A protein surface that mixes exposed hydrocarbon with charged groups poses a double problem: a binder must cover the greasy parts without leaving nearby charges poorly partnered. The helical site on TtuA, an HTH-type transcriptional regulator from the Agrobacterium tumefaciens complex, presented such a surface to a 63-residue minibinder. All structures and changes in binding described here were computed, not measured.

Target sequence: MEMDAFTLDQFRIFIAVVEAGSFSAAARRLNRAKSAVTYAVQKLEDQVGTNLFDRSAYRPTLSEAGHILLPKAQRVLDDVARSAKLLGIEPGSFAILRPLDGHAP

Starting binder: MKLSKREKLEIKINKVLNKALKKAMKKQYKILVKQNGLKPEEVKDLTYQEFLDFVEKYLKEKQ

A model of the two together, with the target as the first chain:
Amino acid sequence: MEMDAFTLDQFRIFIAVVEAGSFSAAARRLNRAKSAVTYAVQKLEDQVGTNLFDRSAYRPTLSEAGHILLPKAQRVLDDVARSAKLLGIEPGSFAILRPLDGHAP
Amino acid sequence: MKLSKREKLEIKINKVLNKALKKAMKKQYKILVKQNGLKPEEVKDLTYQEFLDFVEKYLKEKQ
């Protein structure tokens, strides 16, 4: 089992929490236990060295670090998906559904 | 040298992102090398954008 592939999964989970508006909603969308979602975000926060979410309110909101990370994490995932497409592998499992011509749907 | 807290935070975030990109690049690199006979040293120290540019250039020239 490769712990390094888990880092890109952490980015996907982080973005899912932002998009869904809560850890519980993200967990449902990802079909994952809420504890797995919170753990993945916590591991990412440990790597950054600060919280990405402010959890003091009813819904989590992005911290300053969260606001900085979000567009950068999206770009990283997009770049990885593009190179995986060029290599004929999906981004999540390293296989690409599209040919080399590069136009996304 | 005095970096602000925000500048230190951005540096840490960029390091996390670059580390993740390098790991993804290593996996994709193994596939590229295995299927196309590339030399391991050609991608060792590239940024991810440089790696992406290399892959695009290499695959188009090989056609």
């Amino acid at each position: 089992m490769e712990m390094d592939a888990f880092t890109l999964d952490q980015f996907r989970i982080f973005i899912a929490v932002v998009e869904a508006g809560s850890f519980s909603a993200a967990a449902r969308r990802l079909n994952r236990a809420k504890s797995a979602v919170t753990y993945a975000v916590q591991k990412l926060e440990d790597q950054v060295g600060t919280n990405l979410f402010d959890r003091s309110a009813y819904r989590p909101t992005l911290s300053e670090a969260g606001h900085i990370l979000l567009p950068k994490a999206q770009r990283v995932l997009d770049d990885v998906a593009r190179s995986a497409k060029l290599l004929g592998i999906e981004p999540g499992s390293f296989a690409i559904l599209r040919p080399l011509d590069g136009h996304a749907p | 040298m005095k970096l602000s807290k925000r500048e230190k935070l951005e540096i840490k975030i960029n390091k996390v992102l670059n580390k993740a990109l390098k790991k993804a690049m290593k996996k994709q690199y193994k596939i590229l090398v295995k299927q196309n006979g590339l030399k391991p040293e050609e991608v060792k120290d590239l940024t991810y954008q440089e790696f992406l540019d290399f892959v695009e250039k290499y695959l188009k020239e090989k056609q």

The binder's first helix lay along target F11, V48, I68 and V76, while its second met target D79, R82, S83 and L86. Each variant was built on and compared with the best binder so far, the working design. Residues belong to the binder unless marked as the target's.

With K23G and E42D in place, the target was predicted to be engaged about as well as by the starting binder, which remained the working design. K23, in the first helix, gave up a salt bridge to target D4, suggesting that this pairing was dispensable. Loop position 42 made no lasting contact in either form.

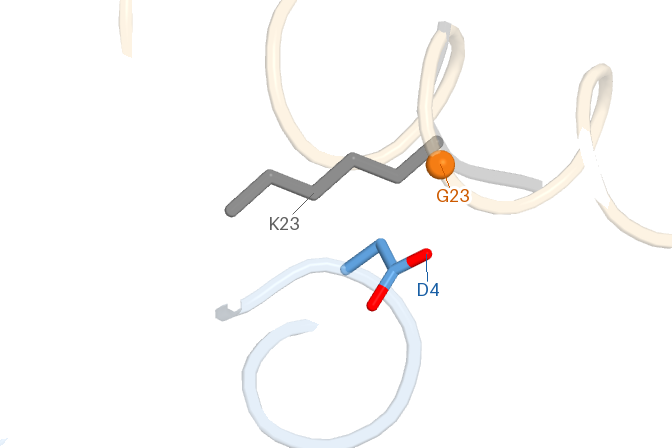
K23G beside target D4, with the old side chain gray, the new one orange and the target blue. Throughout, dashed lines are the polar contacts of just the one model drawn; the text follows the consensus of the predictions, so the two can differ.

The binder with L17Y and Y48D underperformed the working design in the prediction, and could not be placed reliably on the target. L17 had nestled among target F11, L69, K72 and V76, where tyrosine may have been too bulky. Y48, in the second helix, had lain against target D79, which could repel an aspartate.

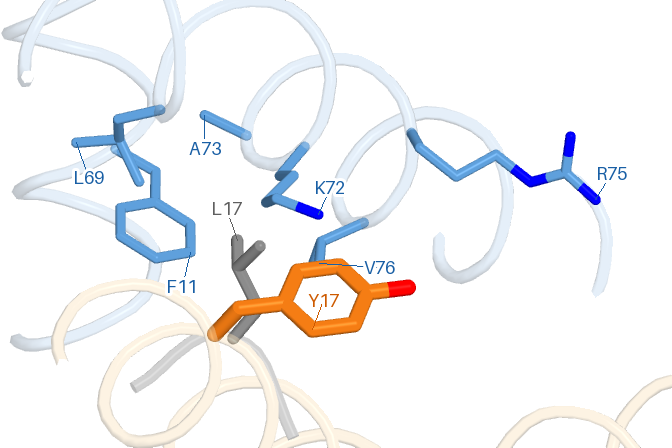
L17Y amid target F11, L69, K72 and V76.

Between the variant carrying A24R and Y48L and the working design, the computed advantage went to the working design. Again the binding geometry was uncertain. Arginine may have crowded target V80, which the small A24 had touched, and leucine could not supply the hydrogen bonds of Y48.

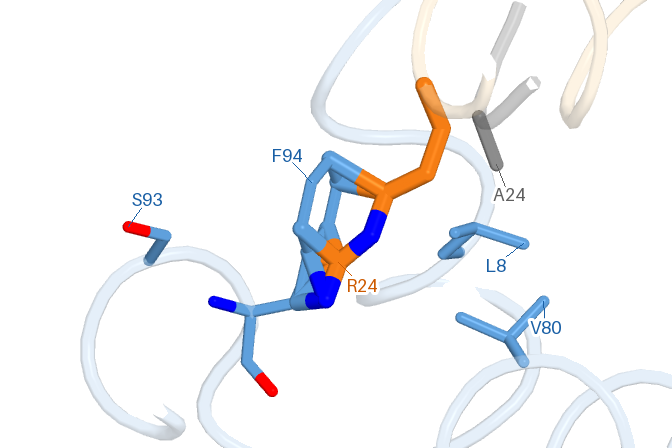
A24R near target L8, V80 and F94.

Applied together, Q28R and I31L were predicted to benefit binding, and both were kept. Late in the first helix, R28 preserved glutamine's hydrogen bonds to target S83 and the backbone of target V80, while position 31 left target I89 and only grazed target L87. These contacts hardly explained the gain, although elsewhere E10 acquired a salt bridge to target K72 and M25 reached target V80.

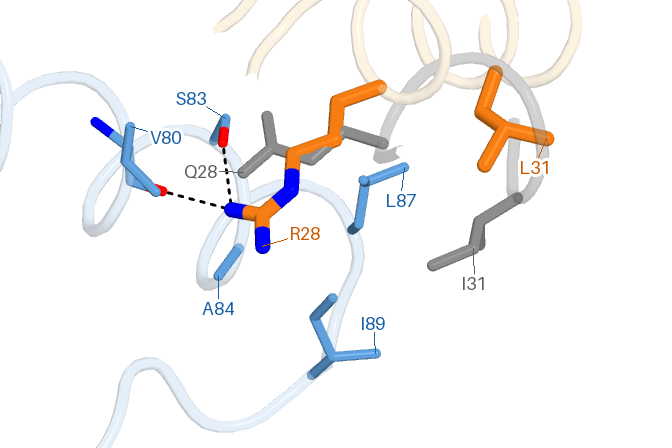
Q28R and I31L beside target V80, S83, L87 and I89.

With R6E and E10D, near the start of the first helix, modelled binding was weaker than the working design's. Both positions lost contact with target I68. D10 still paired with target K72, but E6 brought a negative charge close to target E64, making repulsion a likely contributor.

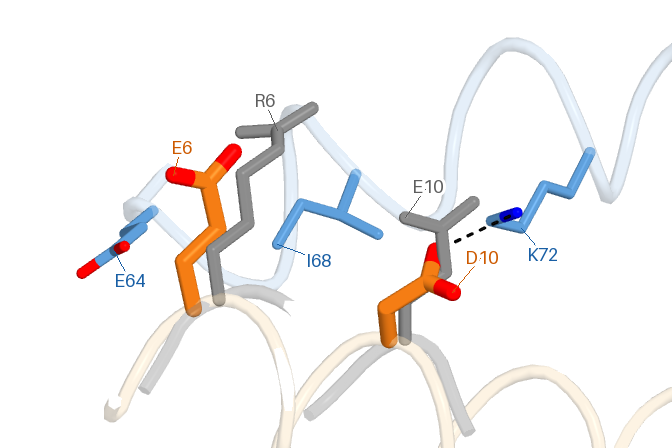
R6E and E10D facing target E64, I68 and K72.

The binder with L32F and V55I was predicted to fall short of the working design. L32 had spanned target S83, L86 and L87, whereas phenylalanine touched only the last. In the second helix, I55 added target L87 to valine's contact with target L86. This hydrophobic patch apparently rewarded fit over bulk.

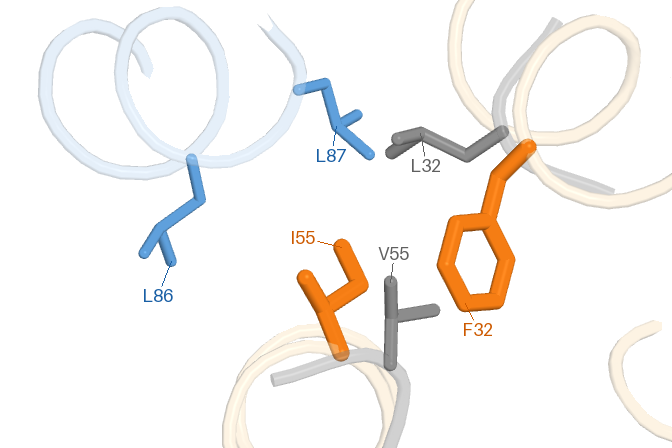
L32F and V55I at target L86 and L87, with the old binder laid onto the new pose.

Set against the working design, the variant with N14D, A20M, Y48F and Q49R held the predicted advantage and replaced it. D14 turned a hydrogen bond to target K72 into a salt bridge, and M20 reached beyond target F11 to target Q47. F48 rested on target D79 and S83, where Y48 had by then lost steady contact. R49 formed salt bridges with target D78 and D79, though close to the positive target R82. Any of these swaps could have helped.

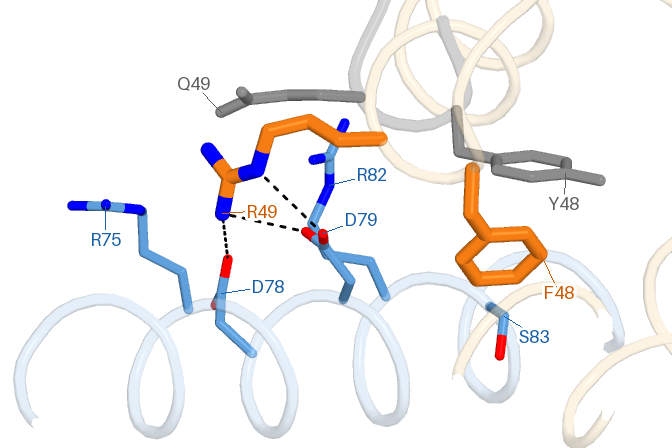
Q49R and Y48F near target R75, D78, D79, R82 and S83.

K2N and M20A were predicted to be detrimental. Loop position 2 stayed clear of the target, whereas alanine at 20 exchanged methionine's contacts with target F11 and Q47 for one with target T7. Losing the long, flexible side chain was the likelier cause.

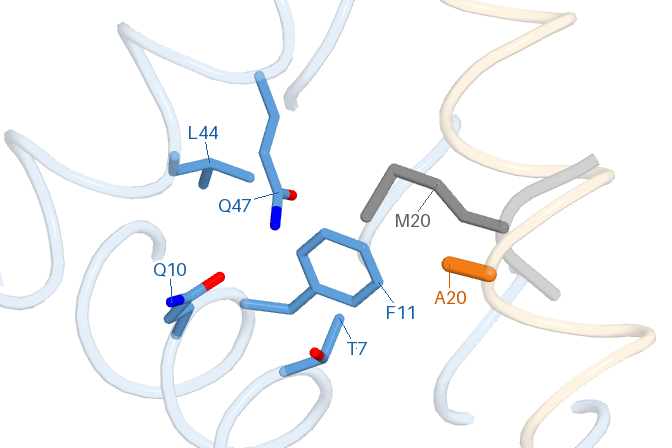
M20A near target T7, F11 and Q47.

With R6H, I13V, L32R and R49S in place, the computed interaction was far poorer. H6 hydrogen-bonded to target E64, and V13 shifted from target V48 and A65 toward target L69 and K72. R32 lost target L86 and set a charge beside hydrophobic target L87 and I89, while S49 traded salt bridges for hydrogen bonds. R28 also lost its hydrogen bonds to target V80 and S83, so the damage was probably shared.

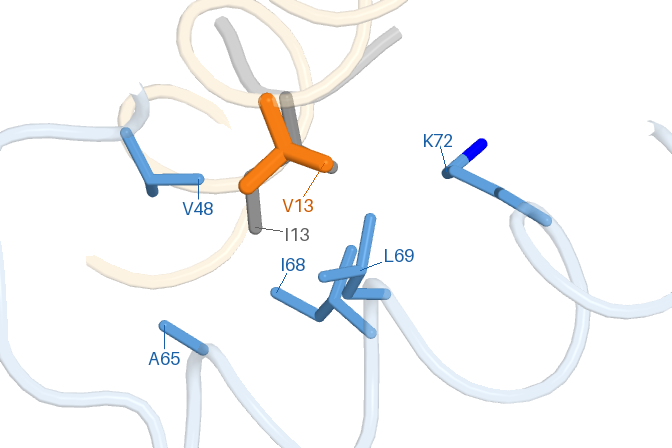
I13V among target V48, A65, I68, L69 and K72.

The binder with L21A and M25F also trailed the working design in the model. Midway along the first helix, alanine gave up leucine's light touch on target V76, D79 and V80. F25 covered those same residues, but a ring from the next helical turn was seemingly no substitute for the original pair.

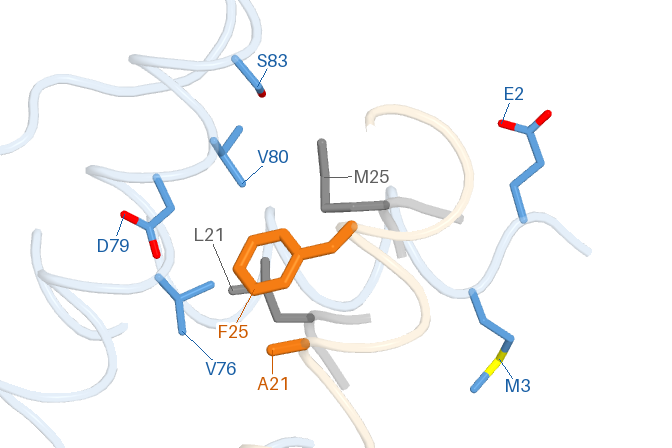
L21A and M25F near target V76, D79 and V80.

For R6E, M20A, M25Q and R28H, the predicted comparison favored the working design. E6 again faced the like charge of target E64, A20 no longer reached target Q47, and polar Q25 left target V80. H28 held target S83 but lost arginine's backbone hydrogen bond to target V80. Each was a plausible cost.

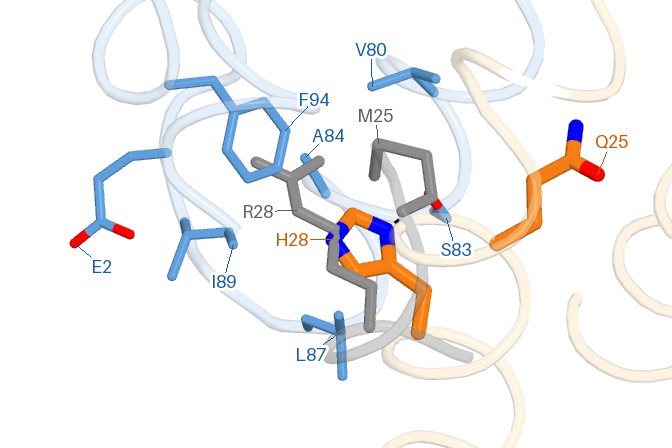
R28H and M25Q near target V80, S83 and L87.

E10K and R49H were predicted to improve binding and were carried forward. K10 remained against target I68 but forfeited the salt bridge to target K72. H49 gave up its salt bridges too, instead hydrogen-bonding to target D79 and R82. A largely neutral histidine may have suited this mixed-charge patch by relieving arginine's repulsion with target R82.

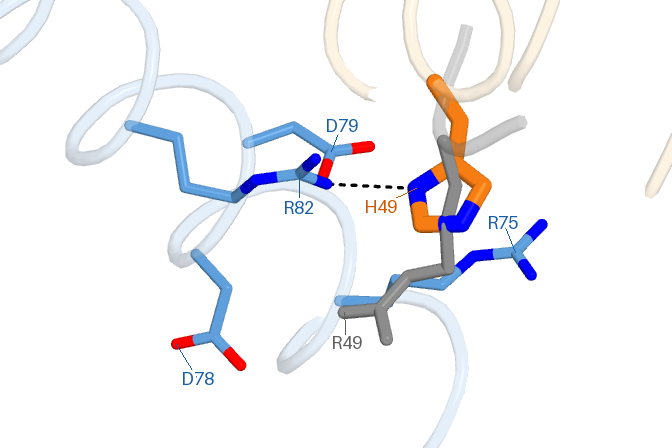
R49H among target R75, D78, D79 and R82.

With I11L and M25N, the target was expected to be held less well. Position 11 lay outside the interface before and after. The short, polar N25 lost methionine's contacts with target V80 and L97, and nearby R28 lost its backbone hydrogen bond to target V80, suggesting that methionine helped seat this stretch of helix.

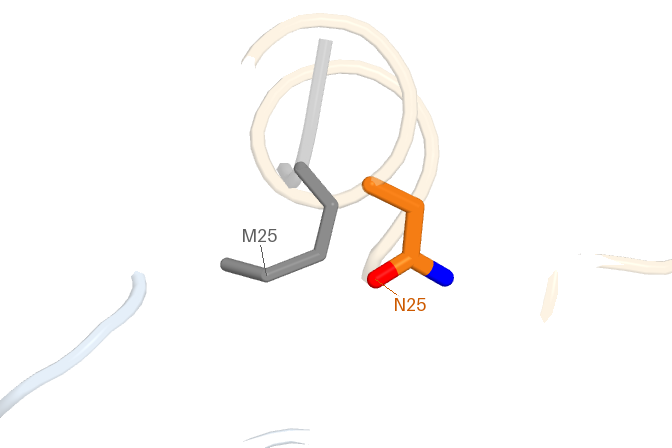
M25N, with the old binder laid onto the new pose and no target residue near enough to draw.

The binder with K10D and Q35K was predicted to outbind the working design and took its place. D10 restored the salt bridge to target K72 while still touching target I68. K35, toward the end of the first helix, kept glutamine's hydrogen bond to the backbone of target L86. The restored charge pair offered the simpler explanation.

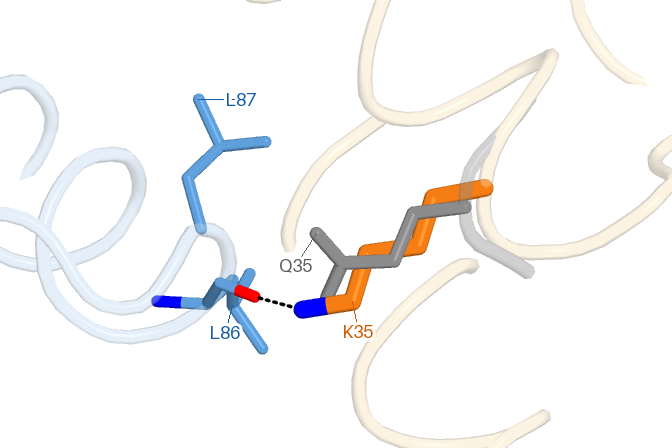
Q35K beside target L86 and L87.

Comparing the variant bearing L32Y and H49M with the working design gave the latter a large computed advantage. Like phenylalanine earlier, Y32 touched target L87 but lost target L86. M49 lay against target R75 and V76, without histidine's hydrogen bonds to target D79 and R82. Loss of R28's hydrogen bonds to target V80 and S83 suggested a wider disturbance.

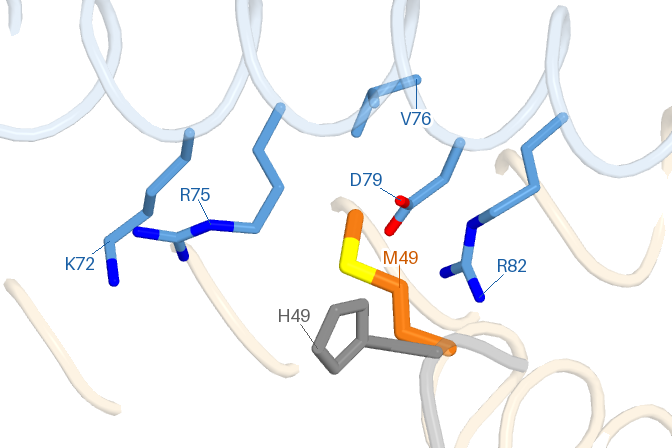
H49M near target R75, V76, D79 and R82.

Applied to the working design, I13V and A24V were predicted to harm binding. The shorter V13 again lost target V48 and A65 while gaining target L69, and V24 touched target L8 in place of target T7. Isoleucine's extra carbon may have been needed to span its pocket.

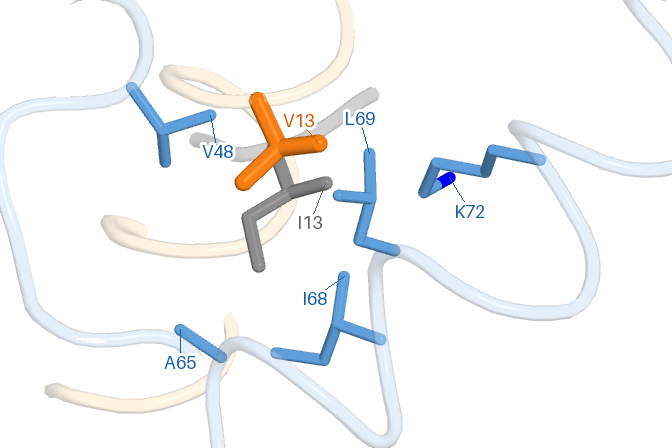
I13V between target V48, A65, I68, L69 and K72.

With D10S, D14Y, R28K and D53L in place, predicted binding fell sharply. S10 and Y14 abandoned the salt bridges to target K72, and L53, in the second helix, lost aspartate's bridge to target R82. K28 retained target L87 but not the hydrogen bonds to target V80 and S83, suggesting that charge alone could not replace arginine's guanidinium group.

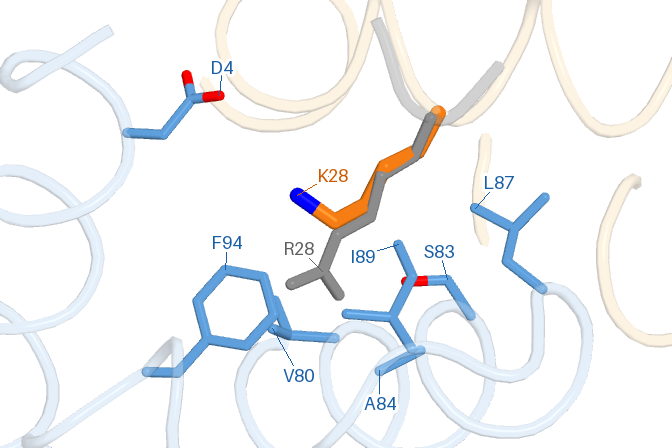
R28K near target V80, S83, A84 and L87.

The best design overall was therefore the variant that introduced K10D and Q35K. It differed from the start by E10D, N14D, A20M, Q28R, I31L, Q35K, Y48F and Q49H, and was predicted to bind far better, with a confidently modelled interface.

Final binder: MKLSKREKLDIKIDKVLNKMLKKAMKKRYKLLVKKNGLKPEEVKDLTFHEFLDFVEKYLKEKQ

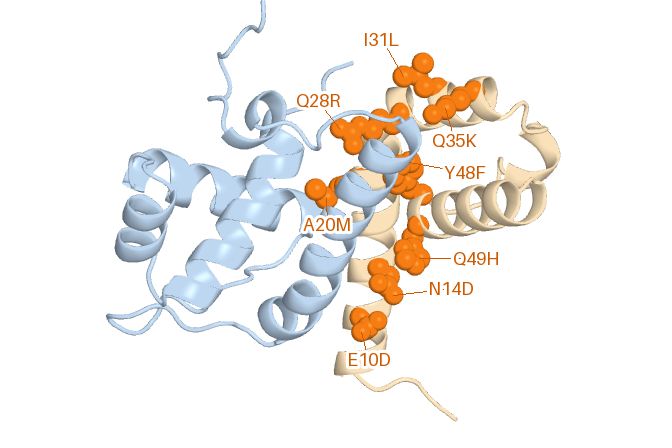
The final complex, with the target pale blue, the binder pale orange and side chains differing from the start as orange spheres.

Because swaps always came in groups, the preference at any one position remained an inference. The predictions favored a hydrophobic stripe along the first helix: I13 against target V48, A65 and I68, L17 and M20 against target F11, L21 and M25 against target V76 and V80, and a small residue at 24. They favored leucine at 32 against target L86 and L87, with V55 alongside and an aromatic ring at 48 near target S83.

Around this core, the predictions favored matched polar partners: arginine at 6 for target E64, aspartates at 10 and 14 for target K72, arginine at 28 for target S83 and the backbone of target V80, histidine at 49 for target D79 and R82, and acids at 53 and 56 for target R82. They disfavored variants with an acid at 6, shorter side chains at 13 or 20, a polar residue at 25, a ring or charge at 32, or methionine at 49.